# Substitutions in a minibinder against GrpE

The target was protein GrpE from the Parcubacteria group.

Target sequence: MSDKDKDPKEEAGSRKDRKDSKDELKKAKAERDEYLDGWKRAKADLINYKRDELRRLEQVVQFANEDMISDIITVIDSFELAIASMEKDNPAVKGTEMIKSKLEDVLKKRGVSRIIINKGDKFDPNFHEAVTTVSGESEKGDKPDTIAEEFEAGYMLYGKVIKASKVKVFK

Starting binder: QKSLFEEILEILKEFIDFLEKAFPKNKEKQEILQELAERLRKFMPKDPSNRSQRRFVVLLFQILFAILESDAAQ

Here is the predicted structure of the unmutated complex.
């Protein structure tokens, strides 16, 4: 093969050697490009995996206290009922309200927020639980499927509803 | 930094202290409040995710509400 490189066969062998080297370089470049493409795809997949894992870890941290928060929300509801049942001149009212406010502040520090109810808001089962309805009054200017009254506060934890607001709905 | 559970236990202590001051002459309530304060002092939770430890806290609040709501003005 390479034994004729210095005469016509050597020139033909020299061309064959250059063609073989050119073919090997072309193959090596193709293999490199294939590995580069594979590496780019693997790197993109790893980045996407890490982004998904970061979202998952954020949720674990944000919701680590969800059960305790839900339990304390029931305590806050009980504070509201207790305060509502006391006479306005009861000397214990201010102190009881202060304890309730401290509980509320601790929950706010942990990403808890109250679901805001405005008069005439549309009922949304993702945020609200309809515990009563009012028939016929929707025809007197109030739109059907709107909120008439809030009976119990609803709460969110980092924007996720953890307790729906209990409401009266116009039908 | 204090955990959520630790802050709630501190608020529970403050509520007991408030009720002791609110009913200074009620013997029965004072005895119950002093017992609850002692149980709270001995309560040394190691695992705030534990349901029994969360239930202890909720029950203690419920007893304090019962104390607050019973003939409290006297």
């Amino acid at each position: 093969m390479s034994d004729k490189d210095k005469d016509p066969k050597e020139e033909a062998g020299s061309r064959k050697d250059r063609k073989d080297s050119k073919d090997e370089l072309k193959k090596a470049k193709a293999e490199r490009d294939e590995y580069l493409d594979g590496w780019k795809r693997a790197k993109a997949d790893l980045i996407n995996y890490k982004r998904d894992e970061l979202r998952r870890l954020e949720q674990v941290v944000q919701f680590a206290n969800e059960d305790m928060i839900s339990d304390i929300i029931t305590v806050i509801d009980s504070f509201e009922l207790a305060i509502a049942s006391m006479e306005k001149d009861n000397p214990a009212v201010k102190g009881t309200e202060m304890i309730k406010s401290k509980l509320e502040d601790v929950l706010k520090k942990r990403g808890v927020s109250r679901i805001i109810i405005n008069k005439g808001d549309k009922f949304d089962p993702n945020f609200h639980e309809a515990v009563t309805t009012v028939s016929g009054e929707s025809e007197k200017g109030d739109k059907p499927d709107t909120i008439a009254e809030e009976f119990e506060a609803g709460y969110m934890l980092y924007g996720k509803v953890i307790k729906a607001s209990k409401v009266k709905v116009f039908k | 930094q204090k955990s959520l559970f630790e802050e709630i236990l501190e608020i529970l202590k403050e509520f007991i202290d408030f009720l002791e001051k609110a009913f200074p002459k009620n013997k029965e309530k004072q005895e119950i409040l002093q017992e609850l304060a002692e149980r709270l002092r001995k309560f040394m939770p190691k695992d705030p995710s534990n349901r029994s430890q969360r239930r202890f806290v909720v029950l203690l609040f419920q007893i304090l509400f019962a104390i607050l709501e019973s003939d409290a003005a006297q």

Every structure and binding outcome described here was predicted by computation rather than measured.

## Design 1

Under L4S, I11Y, E14F and R54I, predicted affinity fell far below that of the starting binder, which remained the baseline. In binder helix 1, L4 had rested against target N65, M68, I69 and R110, and I11 against target K102 and L103. Binder E14 and R54 had formed salt bridges with target K102 and D71, respectively. The variant could not be placed reliably. Losing a hydrophobic anchor and both charges was a plausible cause, but the effects could not be separated.

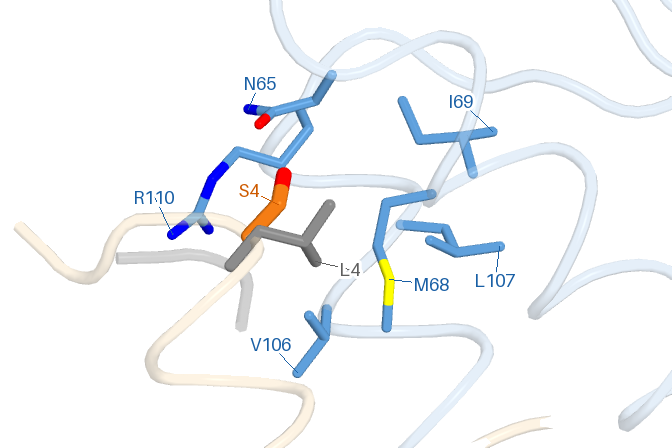
L4S laid onto the baseline pose, with the old side chain gray, the new one orange, and target residues including M68, I69 and R110 blue. Each close-up shows one of several predicted models, with close polar atoms joined by dashes; the description keeps to bonds found in a majority of the models.

## Design 2

The binder received F5A and L36S, and the predicted outcome was an improvement in binding. F5 in helix 1 had leaned on target M68, which alanine only grazed. Position 36 in helix 2 had no lasting target contact before or after, and binder L4 lost its contact with target I69. These contacts did not explain the gain. Both substitutions entered the baseline.

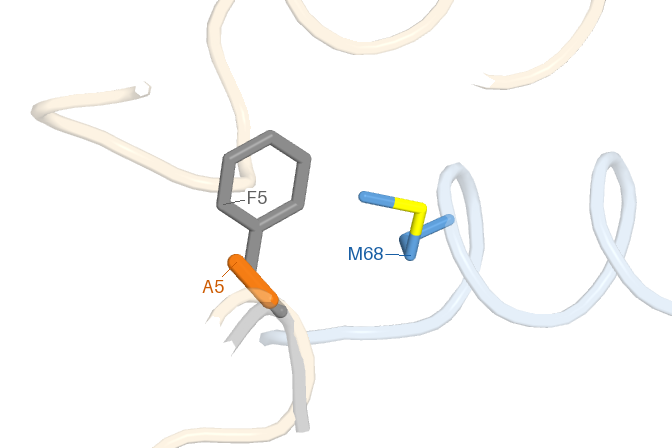
F5A beside target M68.

## Design 3

With L4Q and E7W, modelled binding deteriorated sharply versus the baseline, and neither was kept. E7 in binder helix 1 had lain against target V106 while pairing with target K109 and R110. Tryptophan removed that negative charge, and glutamine put a polar amide where leucine had met target M68. Either could have explained why no dependable binding pose emerged.

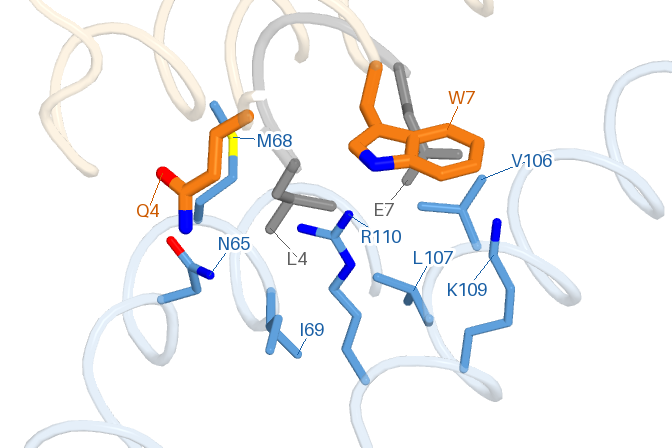
L4Q and E7W laid onto the baseline pose, near target M68, V106, K109 and R110.

## Design 4

Given F65I, the binder was expected to bind the target better. In helix 3, F65 had touched target V75, S78 and F79, whereas isoleucine kept only S78 and F79. Nearby, binder V58 reached target V75, binder Q62 formed a hydrogen bond to target S78, and binder L68 met target T96. The smaller hydrophobic side chain may have let the rest of the helix settle against the target. F65I joined the baseline.

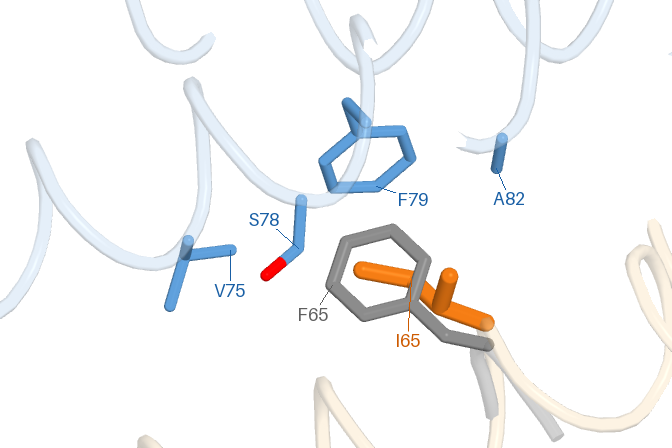
F65I with target V75, S78, F79 and A82.

## Design 5

Under I8Y, F61Y, I65A and L68F, computed affinity dropped steeply, so the baseline stood. The binder shifted on the target. Its F61 in helix 3 had contacted hydrophobic target V75, F79 and L103, but tyrosine met only S78, perhaps because its hydroxyl suited that patch poorly. Binder A65 lost hold of target S78 and F79. Binder Y8 added target L103, and F68 traded target T96 for A82 and M86, apparently without making up the loss.

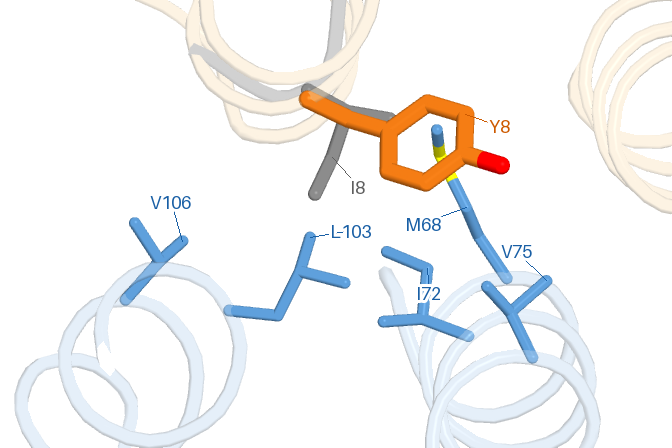
I8Y among target M68, I72, V75, L103 and V106.

## Design 6

The substitutions S3E, E14L, R54Y and V58L were made, and the predicted outcome was essentially no change. Binder position 3 still only brushed target R110. L14 replaced the salt bridge to target K102 with nonpolar contact, Y54 gave up target D67 and D71 to lie against M68 and I72, and L58 kept target D71 but lost V75. New packing may have offset the missing salt bridges. None was carried forward.

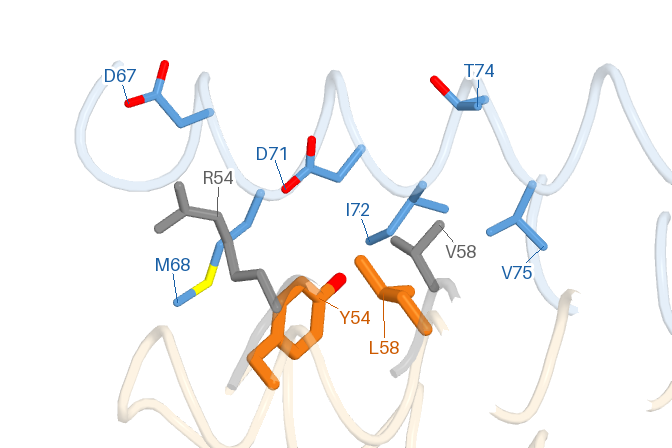
R54Y and V58L with target D67, M68, D71, I72 and V75.

## Design 7

With K2H, E7N, I8V and F15K, predicted binding deteriorated severely, and the baseline was retained. No trustworthy pose was found. In the baseline, binder K2 had made a backbone hydrogen bond with target R110, and I8 had touched target M68 and I72. E7N removed the charge facing target K109 and R110, while F15K put a charge where a ring had covered target F79 and I99. Those two looked the most disruptive chemically, though neither was tested alone.

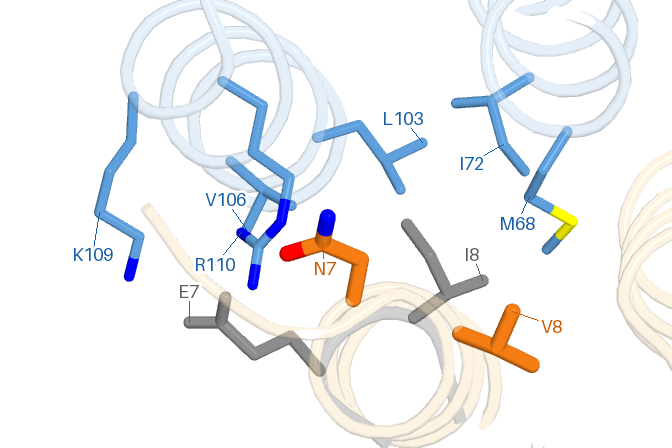
I8V and E7N laid onto the baseline pose, near target M68, I72, K109 and R110.

## Design 8

Given L4Q, I11F, P48Y and I65S, the binder was expected to bind far worse, and all four were dropped. Its placement became uncertain. Polar side chains replaced L4, which had faced target M68, and I65, which had faced target F79. Bulky rings replaced I11, beside target L103, and the loop residue P48, beside target M68. Lost hydrophobic contact and crowding could both have contributed.

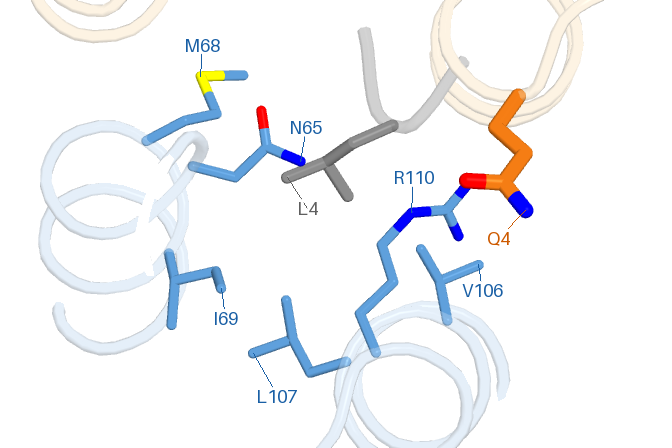
L4Q laid onto the baseline pose, near target N65, M68, I69 and R110.

## Design 9

Under I65Y alone, predicted affinity went down greatly, so isoleucine stayed. Tyrosine kept target S78 and F79 and added A82, and binder L68 gained target M86. However, binder Q62 lost its hydrogen bond to target S78, and binder E69 lost target A82. Together with the earlier phenylalanine, this suggested that an aromatic ring here hindered neighbouring residues, even while touching more of the target itself.

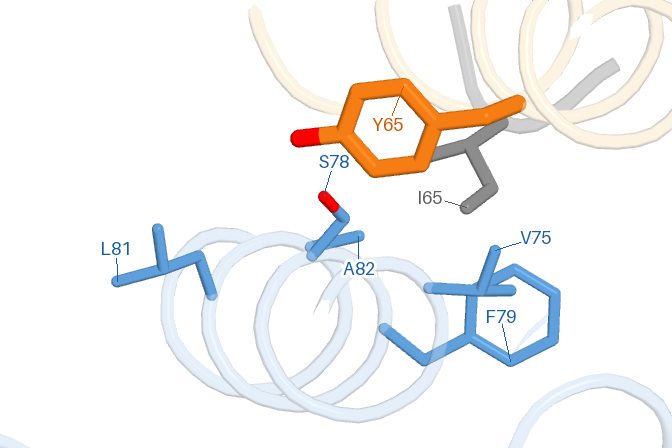
I65Y with target V75, S78, F79, L81 and A82.

## Design 10

The binder received F61V and L68Y, and the computed outcome was a large decline in binding. Y68 in helix 3 lay against target M86, A92 and T96, with hydrogen bonds to T96 and the A92 backbone. V61, however, scarcely reached target V75 and lost F79 and L103. Removing the ring from that hydrophobic patch probably outweighed the new hydrogen bonds, although the pair was not separated. The baseline was unchanged.

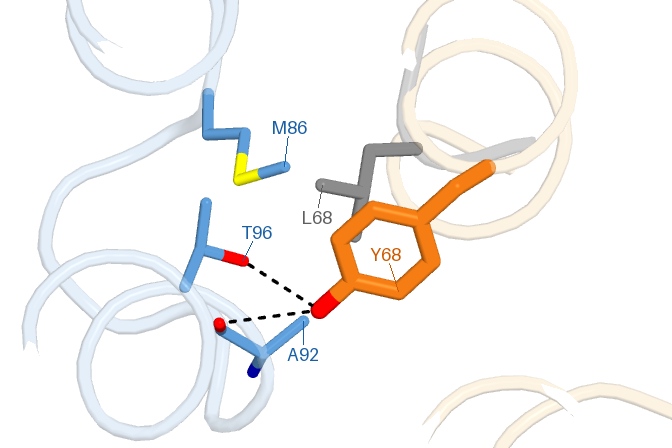
L68Y with target M86, A92 and T96.

## Design 11

With L4I and A72Q, modelled binding held steady versus the baseline, and neither was adopted. Isoleucine preserved the leucine's contacts with target N65, M68 and R110, as suited a hydrophobic side chain of the same size. Near the end of binder helix 3, A72 had touched target S85, whereas glutamine formed a hydrogen bond to it and reached target M86, without evident net benefit.

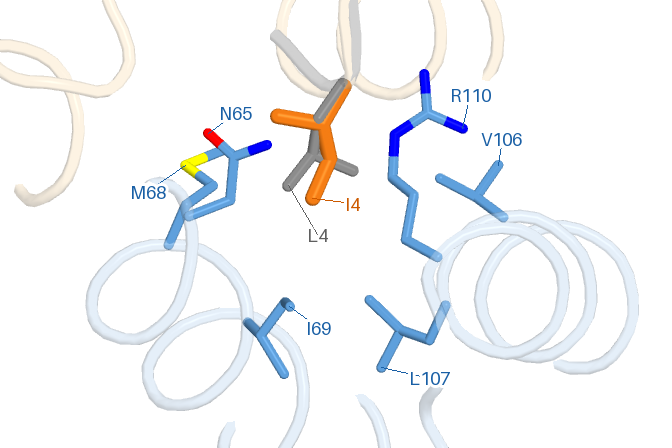
L4I with target N65, M68, I69 and R110.

## Design 12

Given L4K and F18Y, the binder was predicted to bind much worse, leaving the baseline in place. The variant had no reliable pose. Lysine would have brought a positive charge beside target M68 and R110, an unfavourable setting for it. Tyrosine added a hydroxyl to the helix 1 ring that had lain over target A92 and G95. The result matched the other polar replacements of L4, though each had come with further substitutions.

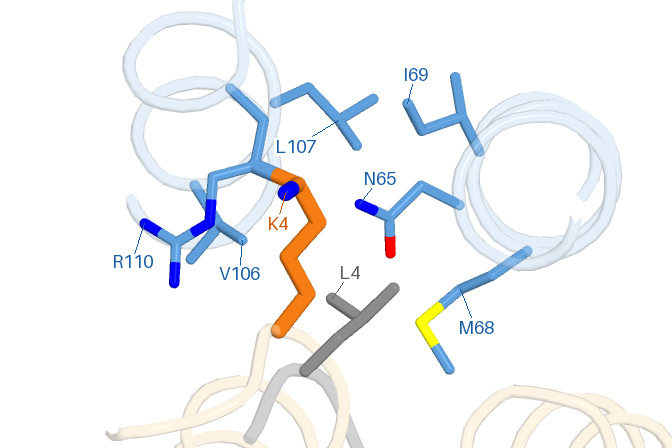
L4K laid onto the baseline pose, near target N65, M68, I69 and R110.

## Design 13

Under E14D, predicted affinity held steady. The shorter aspartate in binder helix 1 kept the salt bridge to target K102, probably because the flexible lysine could adjust to either acid. The baseline retained E14.

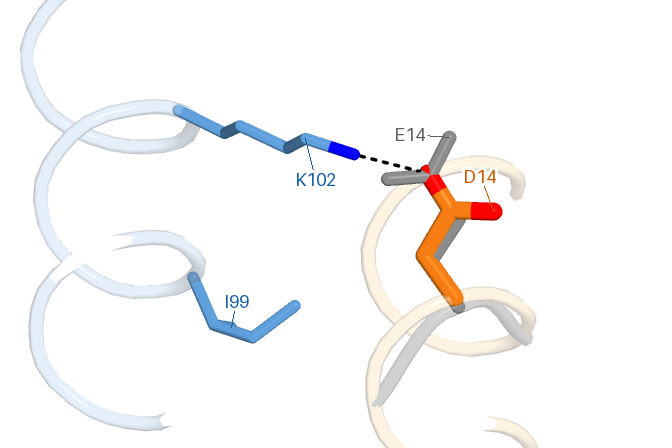
E14D with target I99 and K102.

## Design 14

The substitutions I11V, Q30M, F43I and P48V were made, and the predicted outcome was an improvement. V11 kept target K102 and L103 but released V106, and V48 lost the proline's contact with target M68. Positions 30 and 43 in binder helix 2 made no persistent target contact in either form. Elsewhere, binder L4 regained target I69, binder F23 met target A92, and binder R54 added a salt bridge to target D67. Repacking within the binder may have improved its fit, but no single substitution could be credited. All four entered the baseline.

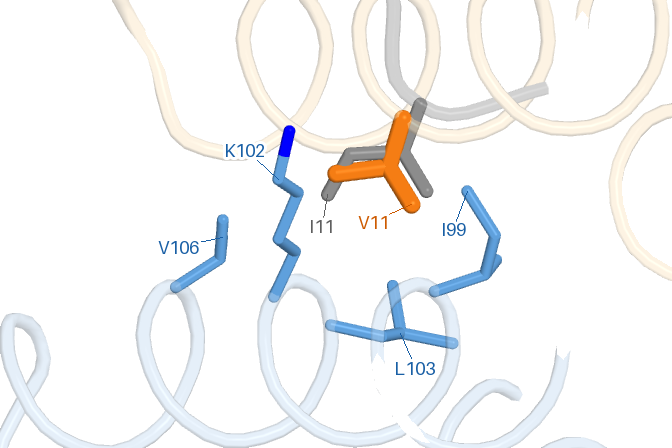
I11V with target I99, K102, L103 and V106.

## Design 15

With E7D, E14R, F61Q and I65Y, computed binding deteriorated greatly, and the set was discarded. D7 kept the salt bridge to target R110 but lost the one to K109, and R14 placed a positive charge near target K102. Binder Q61 and Y65 had no stable target contact. The binder shifted, bringing its V57, L60 and L64 onto the target while R54 left target D67 and M68. Charge repulsion and lost hydrophobic packing were both plausible causes.

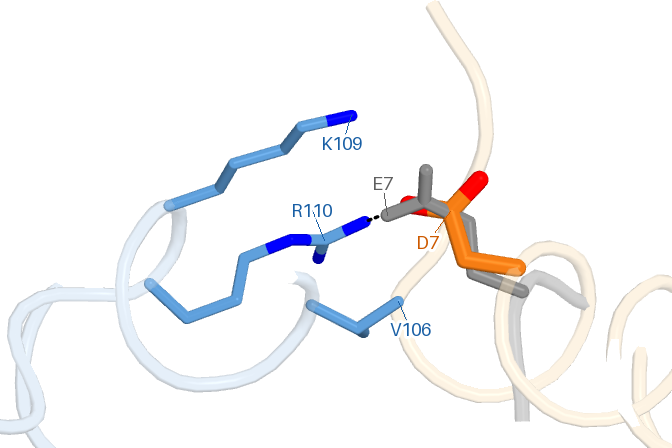
E7D with target V106, K109 and R110.

## Final design and target preferences

Design 14 was the best overall and was predicted to bind far better than the starting binder. It carried F5A, I11V, Q30M, L36S, F43I, P48V and F65I.

Final binder: QKSLAEEILEVLKEFIDFLEKAFPKNKEKMEILQESAERLRKIMPKDVSNRSQRRFVVLLFQILIAILESDAAQ

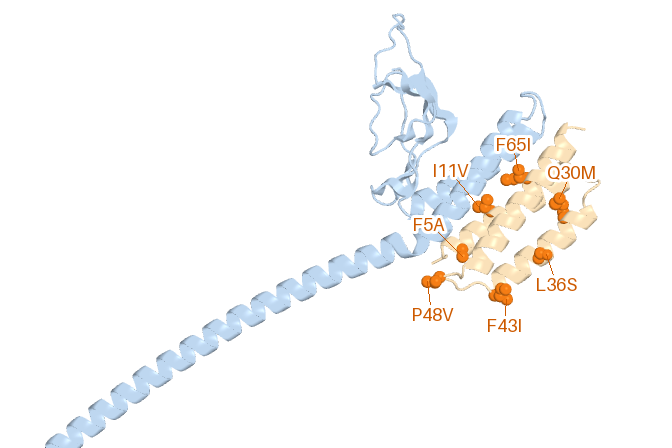
The whole final complex, with the target pale blue, the binder pale orange and the side chains that differ from the start as orange spheres.

The predictions favoured a hydrophobic face across binder helices 1 and 3. It had leucine or isoleucine at position 4 against target M68, aliphatic residues at 8 and 11 against target I72 and L103, and phenylalanines at 15 and 61 around target F79. The clearest evidence concerned position 65, where isoleucine beat both phenylalanine and tyrosine and was accompanied by a hydrogen bond from binder Q62 to target S78.

Around that face, the favoured designs matched the target's charges, with E7 for target K109 and R110, either acid at 14 for target K102, and R54 for target D67 and D71. The charges at 14 and 54 appeared replaceable in one combination that supplied packing instead. The predictions argued against aromatic bulk at 65 and, on evidence from combined substitutions only, against polar residues at 4, replacing E7 or F61, and positive charge at 14 or 15.